# Design review: a minibinder against a Hamadaea helix-turn-helix transcriptional regulator

Target sequence: MAHDDCYGFVSDCRIRAVTELLSHTWDPVVLIALRPGPQRRSTLITAIGDISDKALTESLRRLTDRGLVTRTSESTARNVEYRLTPVGASLVQGPLATIGQWAMDHGDELLEPAAA

Starting binder, 75 residues: DDEEEKELIRELRKNGSPMLRALFAWVIIAKKSGNKEELREGIEELSRYAEKTKSEKLREIAKRIIEYVKRVLAQ

A model of the two together, with the target as the first chain:
């Protein structure tokens, strides 16, 4: 709710929050990994590979704080699963998918510093 | 199977891109979750990635992931 600093489209706090989210190395990866359904933390660590426990924890915290991911527990905190919220699913299936497809057309020049 | 998956993860750590890591995680989790629709969609996106990328390293990795996943899907 600290959006009093928002001004102009380019500097809008809401736009910047989204672009910062997408700039974190793991946040888009975690979001996409949750497309198939709810997952335990251990499944995310294994499937994403080479993500540190700390990095995944920070990513899940950010995504949960932003309302894109939710924690579910059936009996104890140790049975926690993570899943996309409806807003998170909308982000992944809409704009993130579109950005991903655009990046496939142009992204190797953007992601790799090879000479153009 | 488990060894090949681990080898792919090592390749992604060494030579992969964030997009390729996301595509890999997507198809692996879809496979393990039994989500056939998401698996098919993920394979399609991996195939598109392999066709569009200008990086031979990333293309090779993407093709290896596709081959691995298709073999497991066929089982």
């Amino acid at each position: 709710m600290a959006h009093d600093d928002c001004y102009g489209f380019v500097s809008d706090c809401r736009i910047r929050a989204v672009t910062e989210l997408l700039s974190h190395t793991w946040d888009p990866v975690v979001l996409i990994a949750l497309r198939p359904g709810p997952q335990r933390r251990s499944t995310l660590i294994t499937a994403i590979g080479d993500i540190s426990d700390k990095a995944l924890t920070e990513s899940l915290r950010r995504l949960t704080d932003r309302g894109l991911v939710t924690r579910t527990s059936e009996s104890t905190a140790r049975n926690v699963e993570y899943r996309l919220t409806p807003v998170g699913a909308s982000l992944v299936q809409g704009p993130l998918a579109t950005i991903g497809q655009w990046a496939m057309d142009h992204g190797d020049e953007l992601l790799e510093p090879a000479a153009a | 199977d488990d060894e090949e998956e681990k080898e792919l993860i090592r390749e992604l750590r060494k030579n992969g891109s964030p997009m390729l890591r996301a595509l890999f995680a997507w198809v692996i989790i879809a496979k393990k979750s039994g989500n056939k629709e998401e698996l098919r969609e993920g394979i399609e996106e991996l195939s598109r990635y392999a066709e569009k990328t200008k990086s031979e390293k990333l293309r090779e990795i993407a093709k290896r992931i596709i081959e691995y996943v298709k073999r497991v899907l066929a089982q």

The site on the regulator combines hydrophobic residues, including V29, I32, P36 and M104, with the charged R35, D50 and D105. Helix 2 of the binder covers the target's V29 to Q39 stretch, helix 1 meets target G49 and D50, and helix 3 runs from target R35 to D105.

All structures and binding effects here are computed, and however plausible, none has been measured. Each mutant is compared with the parent sequence, meaning the best design up to that point.

## R13I/W26M

R13I/W26M on the binder leaves predicted binding about level, and the parent sequence stays. Isoleucine rests against target D50 as arginine does, and methionine keeps the tryptophan's contacts with target I32, R35 and P36, which may explain the tolerance. The salt bridge to target R35 passes from binder E41 to E45, and binder K52 loses its bridge to target D105.

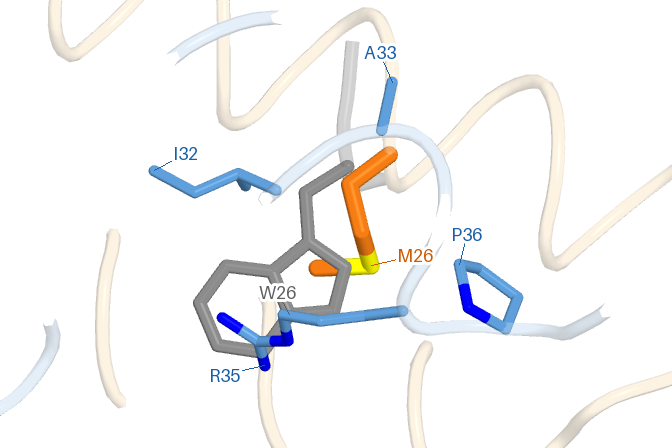
W26M near target I32, A33, R35 and P36, with the old side chain gray, the new one orange and target residues blue. Throughout, dashed lines are the polar contacts of just the one model drawn; the text counts only contacts that most of the models share.

## R13F/R48K

On this prediction, R13F/R48K would make binding weaker, and the pair is dropped. Phenylalanine still meets target D50. Lysine gives up the arginine's packing against target M104 and only grazes Q101, while binder K52 also leaves that methionine. Uncovering it could be the cost, but this mutant cannot separate the two substitutions.

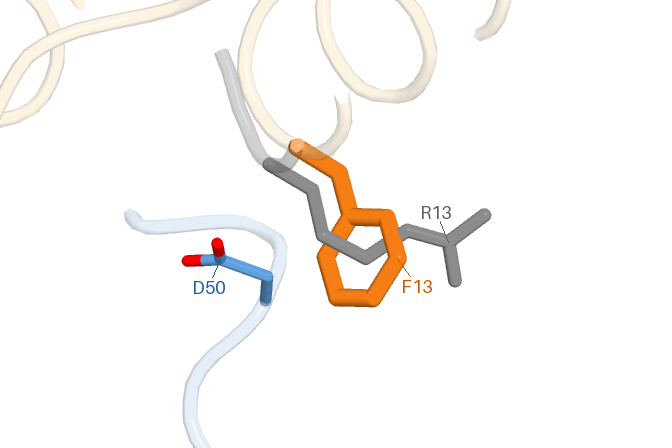
R13F beside target D50.

## R21F/E38V

The R21F/E38V mutant is classed as strongly affinity-reducing in the model and is discarded. In the parent sequence, R21 lies against target W26 and pairs with target D50, while E38 pairs with target R35 and touches P36. The mutant cannot be placed reliably, so the loss of both charges is only an inferred cause.

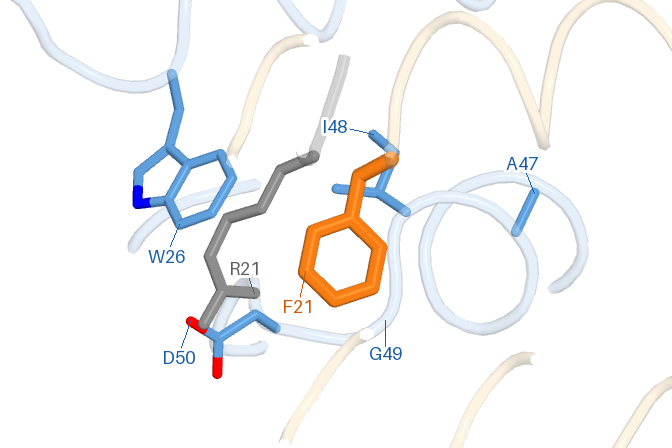
R21F with target W26, A47, I48, G49 and D50.

## K52N

The binder bearing K52N is expected to hold the target far less well than the parent sequence, which stays. In helix 3, the lysine lies along target M104 and forms a salt bridge with D105. Asparagine may be too short and polar to replace it, though there is no trustworthy mutant pose to confirm this.

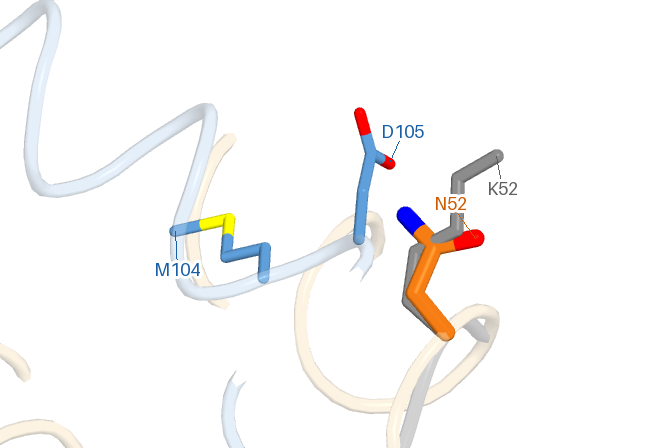
K52N laid onto the earlier design's pose, with target M104 and D105.

## A22V

Modeling suggests that with A22V the binder loses much of its affinity, so alanine stays. This helix 2 residue sits against target V29 and I32. The mutant's placement is uncertain, but a branched valine plausibly crowds a space suited to a methyl group.

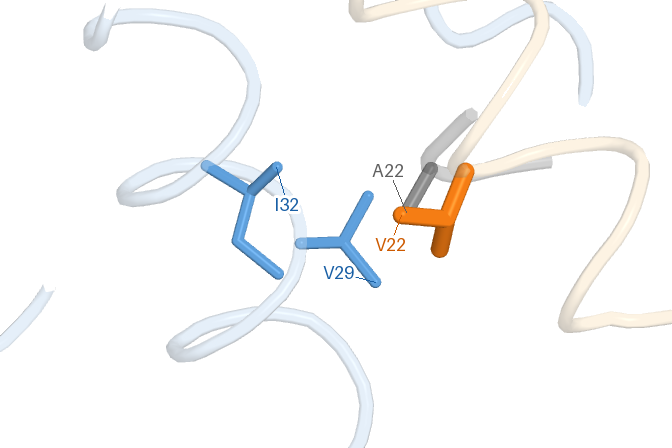
A22V beside target V29 and I32.

## K52L

Evaluating K52L suggests poorer predicted binding, and it is not kept. Leucine touches both target M104 and D105 but cannot form the lysine's salt bridge. A nonpolar group may be a poor neighbor for the aspartate; the bridge alone is an incomplete explanation, since R13I/W26M loses it without evident cost.

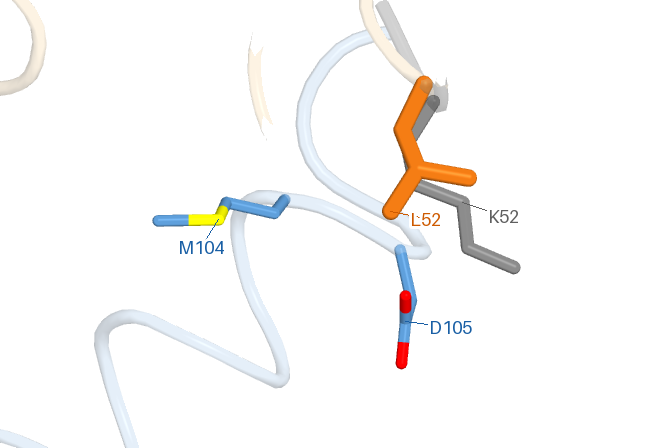
K52L beside target M104 and D105.

## E41I

E41I on the binder sends computed binding down, and the parent sequence stands. The helix 3 glutamate forms a salt bridge with target R35, which isoleucine hardly reaches. In this background, nothing appears to make up for the missing charge pair.

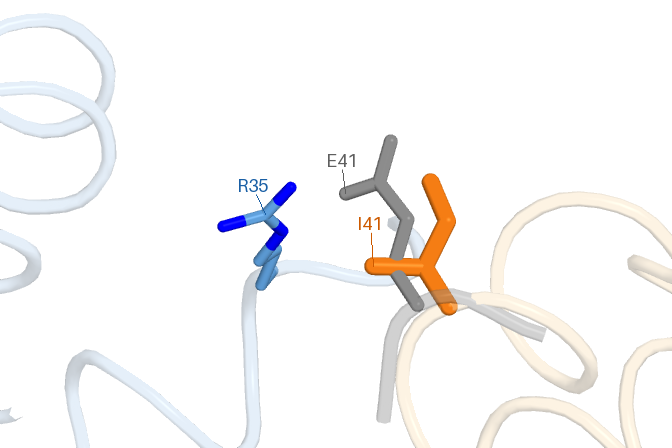
E41I beside target R35.

## P18Q

By this prediction, P18Q would strengthen binding, and it enters the parent sequence. Proline, early in helix 2, only brushes target V29, whereas glutamine hydrogen-bonds to the backbone of target T25. The gain probably comes from an amide that can reach a polar group proline cannot engage.

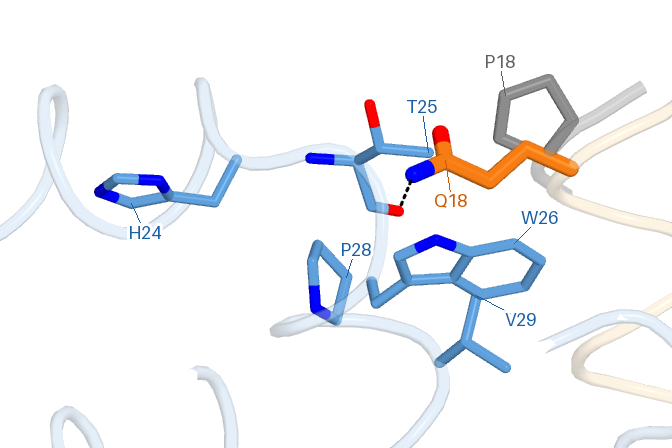
P18Q with target H24, T25, W26, P28 and V29.

## I29W/E41Y

The model classes I29W/E41Y as strongly affinity-reducing, and neither substitution is kept. Binder I29 fits among target A33, P36, Q39 and A47, and binder E41 pairs with target R35. Tryptophan may overfill the first site while tyrosine removes a charge from the second, but no dependable complex emerges to show either effect.

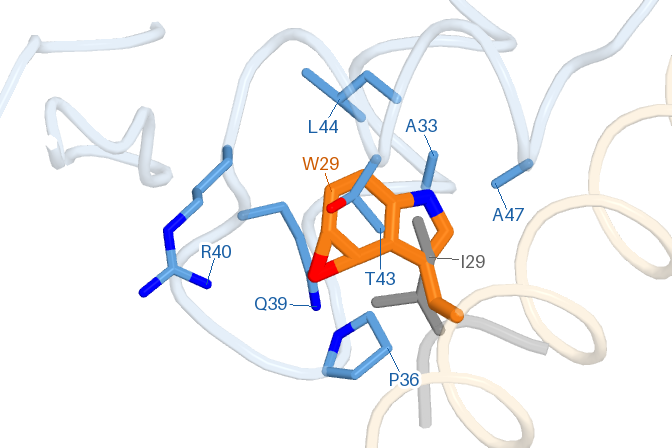
I29W with target A33, P36, Q39, R40, T43, L44 and A47.

## I29T

The binder bearing I29T is predicted to stick better than the parent sequence and replaces it. Threonine gives up the isoleucine's contacts with target P36 and A47, keeps A33 and Q39, and adds a hydrogen bond to the A33 backbone. Binder M19 also gains contact with target A103. A small hydroxyl-bearing side chain seems to suit this partly polar spot.

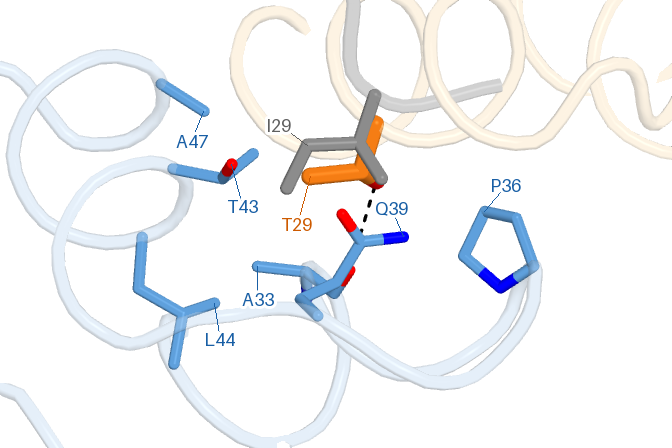
I29T with target A33, P36, Q39, T43, L44 and A47.

## R48K

Modeling suggests that the binder retains its affinity with R48K, which is not adopted. Packing against target M104 gives way to a hydrogen bond with Q101, apparently an even trade. This points to R13F, or the combination, in the earlier double mutant, although the parent sequence has since changed.

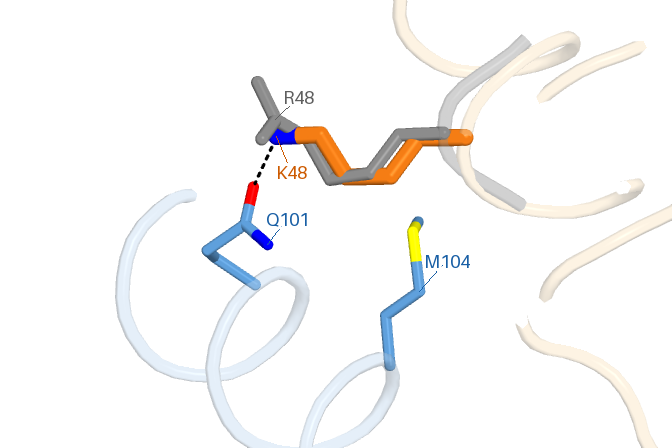
R48K beside target Q101 and M104.

## E45V/K52P

The calculation for E45V/K52P suggests poorer binding, and the pair is dropped. Valine settles against target M104, which the glutamate only skims, but proline loses the lysine's hold on target M104 and D105 and may distort helix 3. New contacts elsewhere, including hydrogen bonds from binder R13 and R48 to target G49 and Q101, seem not to compensate. Neither substitution is isolated here.

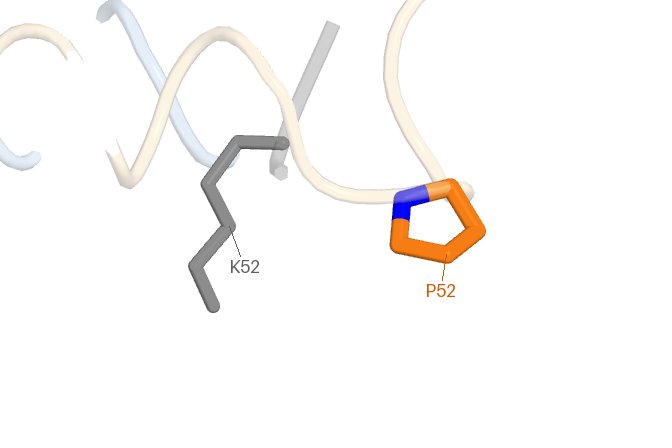
K52P, with the old binder laid onto the new pose and no target residue close enough to draw.

## T29I/E45Q

T29I/E45Q on the binder leaves modeled binding flat, so T29 and E45 stay. Isoleucine regains target P36 and A47 but loses the backbone hydrogen bond, and binder I28 slips off target A47. Glutamine, like glutamate, scarcely meets target Q101 and M104. The contacts do not explain why undoing I29T costs nothing here, which tempers the case for threonine.

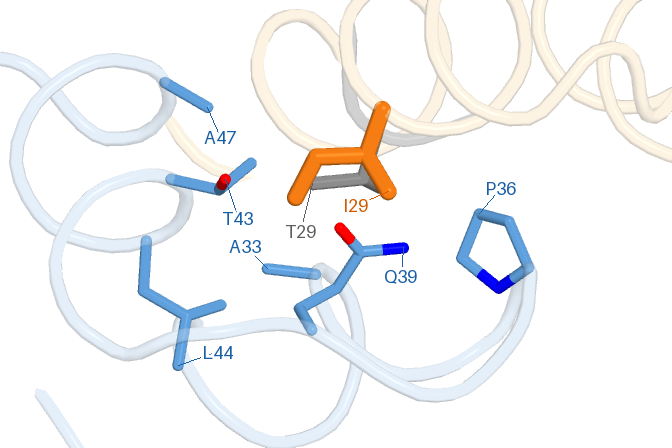
T29I with target A33, P36, Q39, T43, L44 and A47.

## E5I

On this prediction, E5I would make binding no different, and it is left out. Neither side chain at this helix 1 position keeps a stable contact with the target, consistent with that result. Elsewhere, binder Q18 trades target V29 for a hydrogen bond to the H24 backbone, and binder A25 picks up target A33.

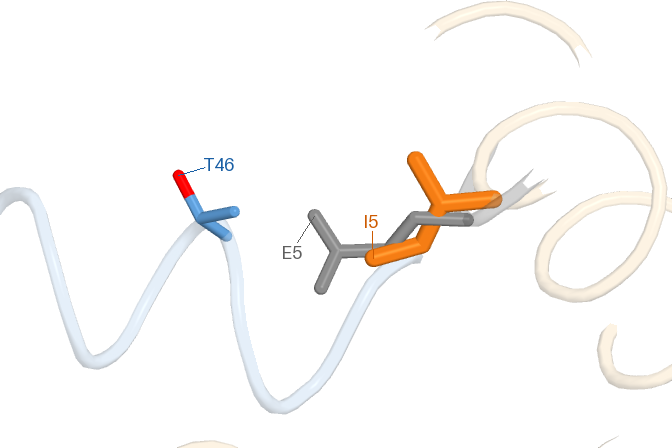
E5I with target T46.

## E38R

The predicted classification of E38R is strongly affinity-reducing, and glutamate stays. Arginine still lies against target R35 and P36, but the salt bridge with R35 becomes a close approach of two positive charges. With that packing preserved, repulsion in place of attraction is the likely cause.

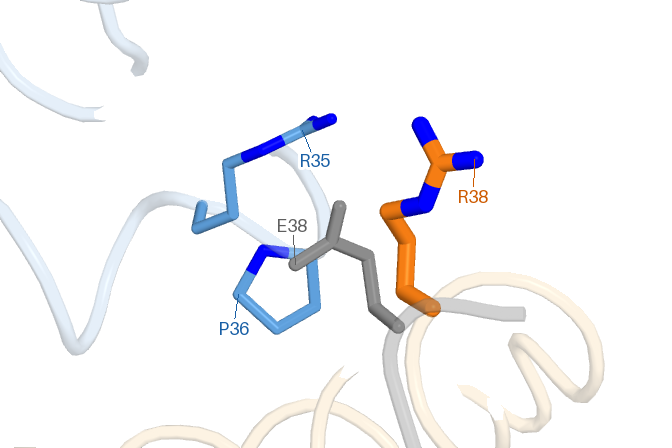
E38R beside target R35 and P36.

## A30H

The binder bearing A30H is expected to bind far worse than the parent sequence and is set aside. The helix 2 alanine sits directly against target P36, probably leaving no room for an imidazole ring. The model finds no convincing arrangement for the mutant, so the clash is an inference.

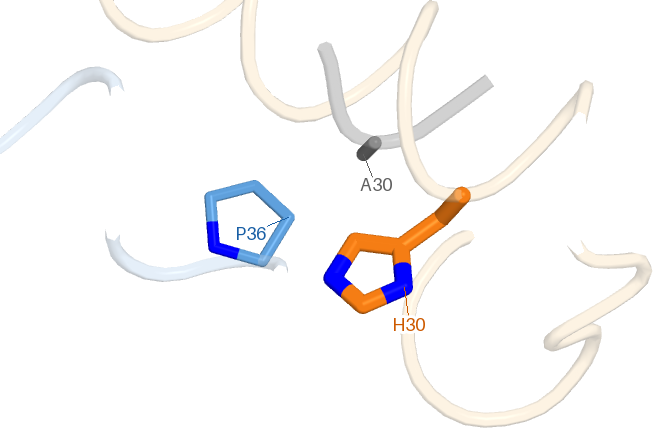
A30H beside target P36.

## E45K

Modeling suggests that with E45K the binder keeps about the same affinity, and the parent sequence is unchanged. Both side chains only graze target Q101 and M104, which may be why reversing the charge matters little. Among the shifts elsewhere, binder K32 meets target T43 and binder K52 loses its bridge to target D105.

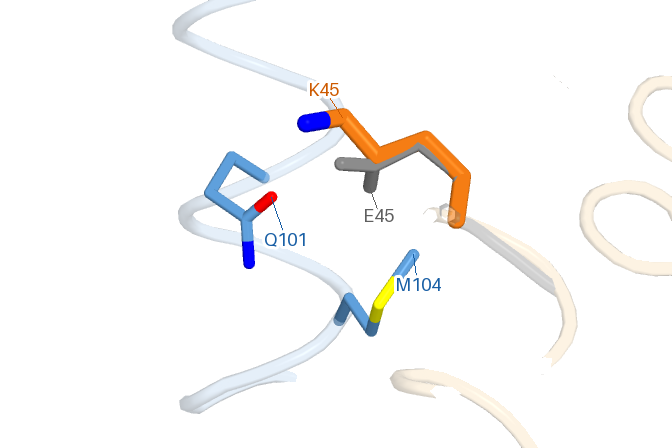
E45K beside target Q101 and M104.

## I9L/E41I

The calculation for I9L/E41I suggests better binding, and both substitutions are carried forward. Leucine keeps the helix 1 contact with target G49, while I41 again forfeits the bridge to target R35. Binder Q18 and A25 gain packing against target W26 and A33, respectively, but both also do so with the neutral E45K, so the contacts leave the gain unexplained. E41I alone is unfavorable in an earlier parent sequence, suggesting a role for I9L or the changed background.

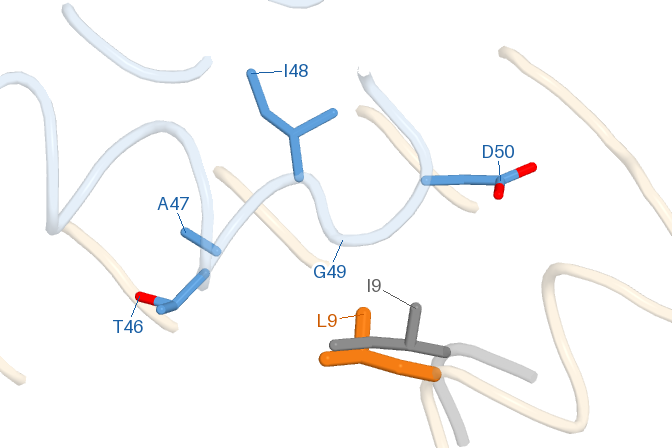
I9L with target T46, A47, I48, G49 and D50.

## The final design

The best design carries I9L/P18Q/I29T/E41I. It is predicted to bind far better than the starting binder, and its interface is modeled with confidence.

Final sequence: DDEEEKELLRELRKNGSQMLRALFAWVITAKKSGNKEELRIGIEELSRYAEKTKSEKLREIAKRIIEYVKRVLAQ

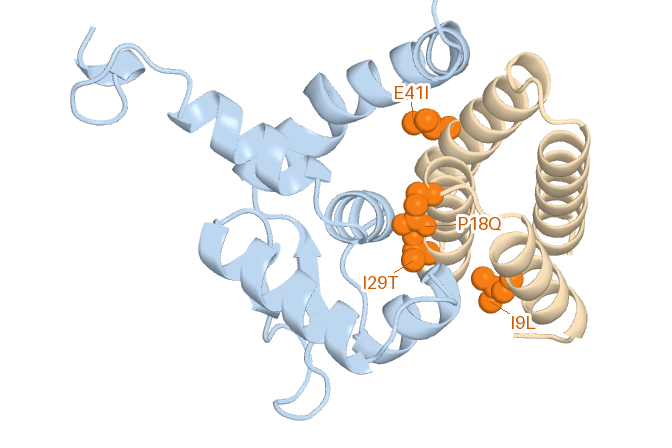
The whole final complex, with the target pale blue, the binder pale orange and side chains that differ from the start as orange spheres.

## What this target wants from a binder

The predictions favor a close-fitting helix 2, with alanine at binder position 22 against target V29 and I32, and at 30 against target P36. Binder position 26 appears to accept tryptophan or methionine over target I32. Side chains that hydrogen-bond to the target backbone are favored at binder positions 18 (glutamine) and, less certainly, 29 (threonine). Binder M19 and A25 add nonpolar packing but are untested.

Around this core, the predictions favor complementary charges: binder E38 facing target R35, binder K52 lying across target M104 toward D105, and probably binder R21 facing target D50. Binder positions 5, 45 and 48 look more permissive, and isoleucine at 41 is favored only in the combination that includes L9.

The models argue against larger side chains at binder positions 22 and 30, a positive charge at 38, and replacing the lysine at 52. On the weaker evidence of double mutants, they also discourage aromatic rings at 13, 21 and 29.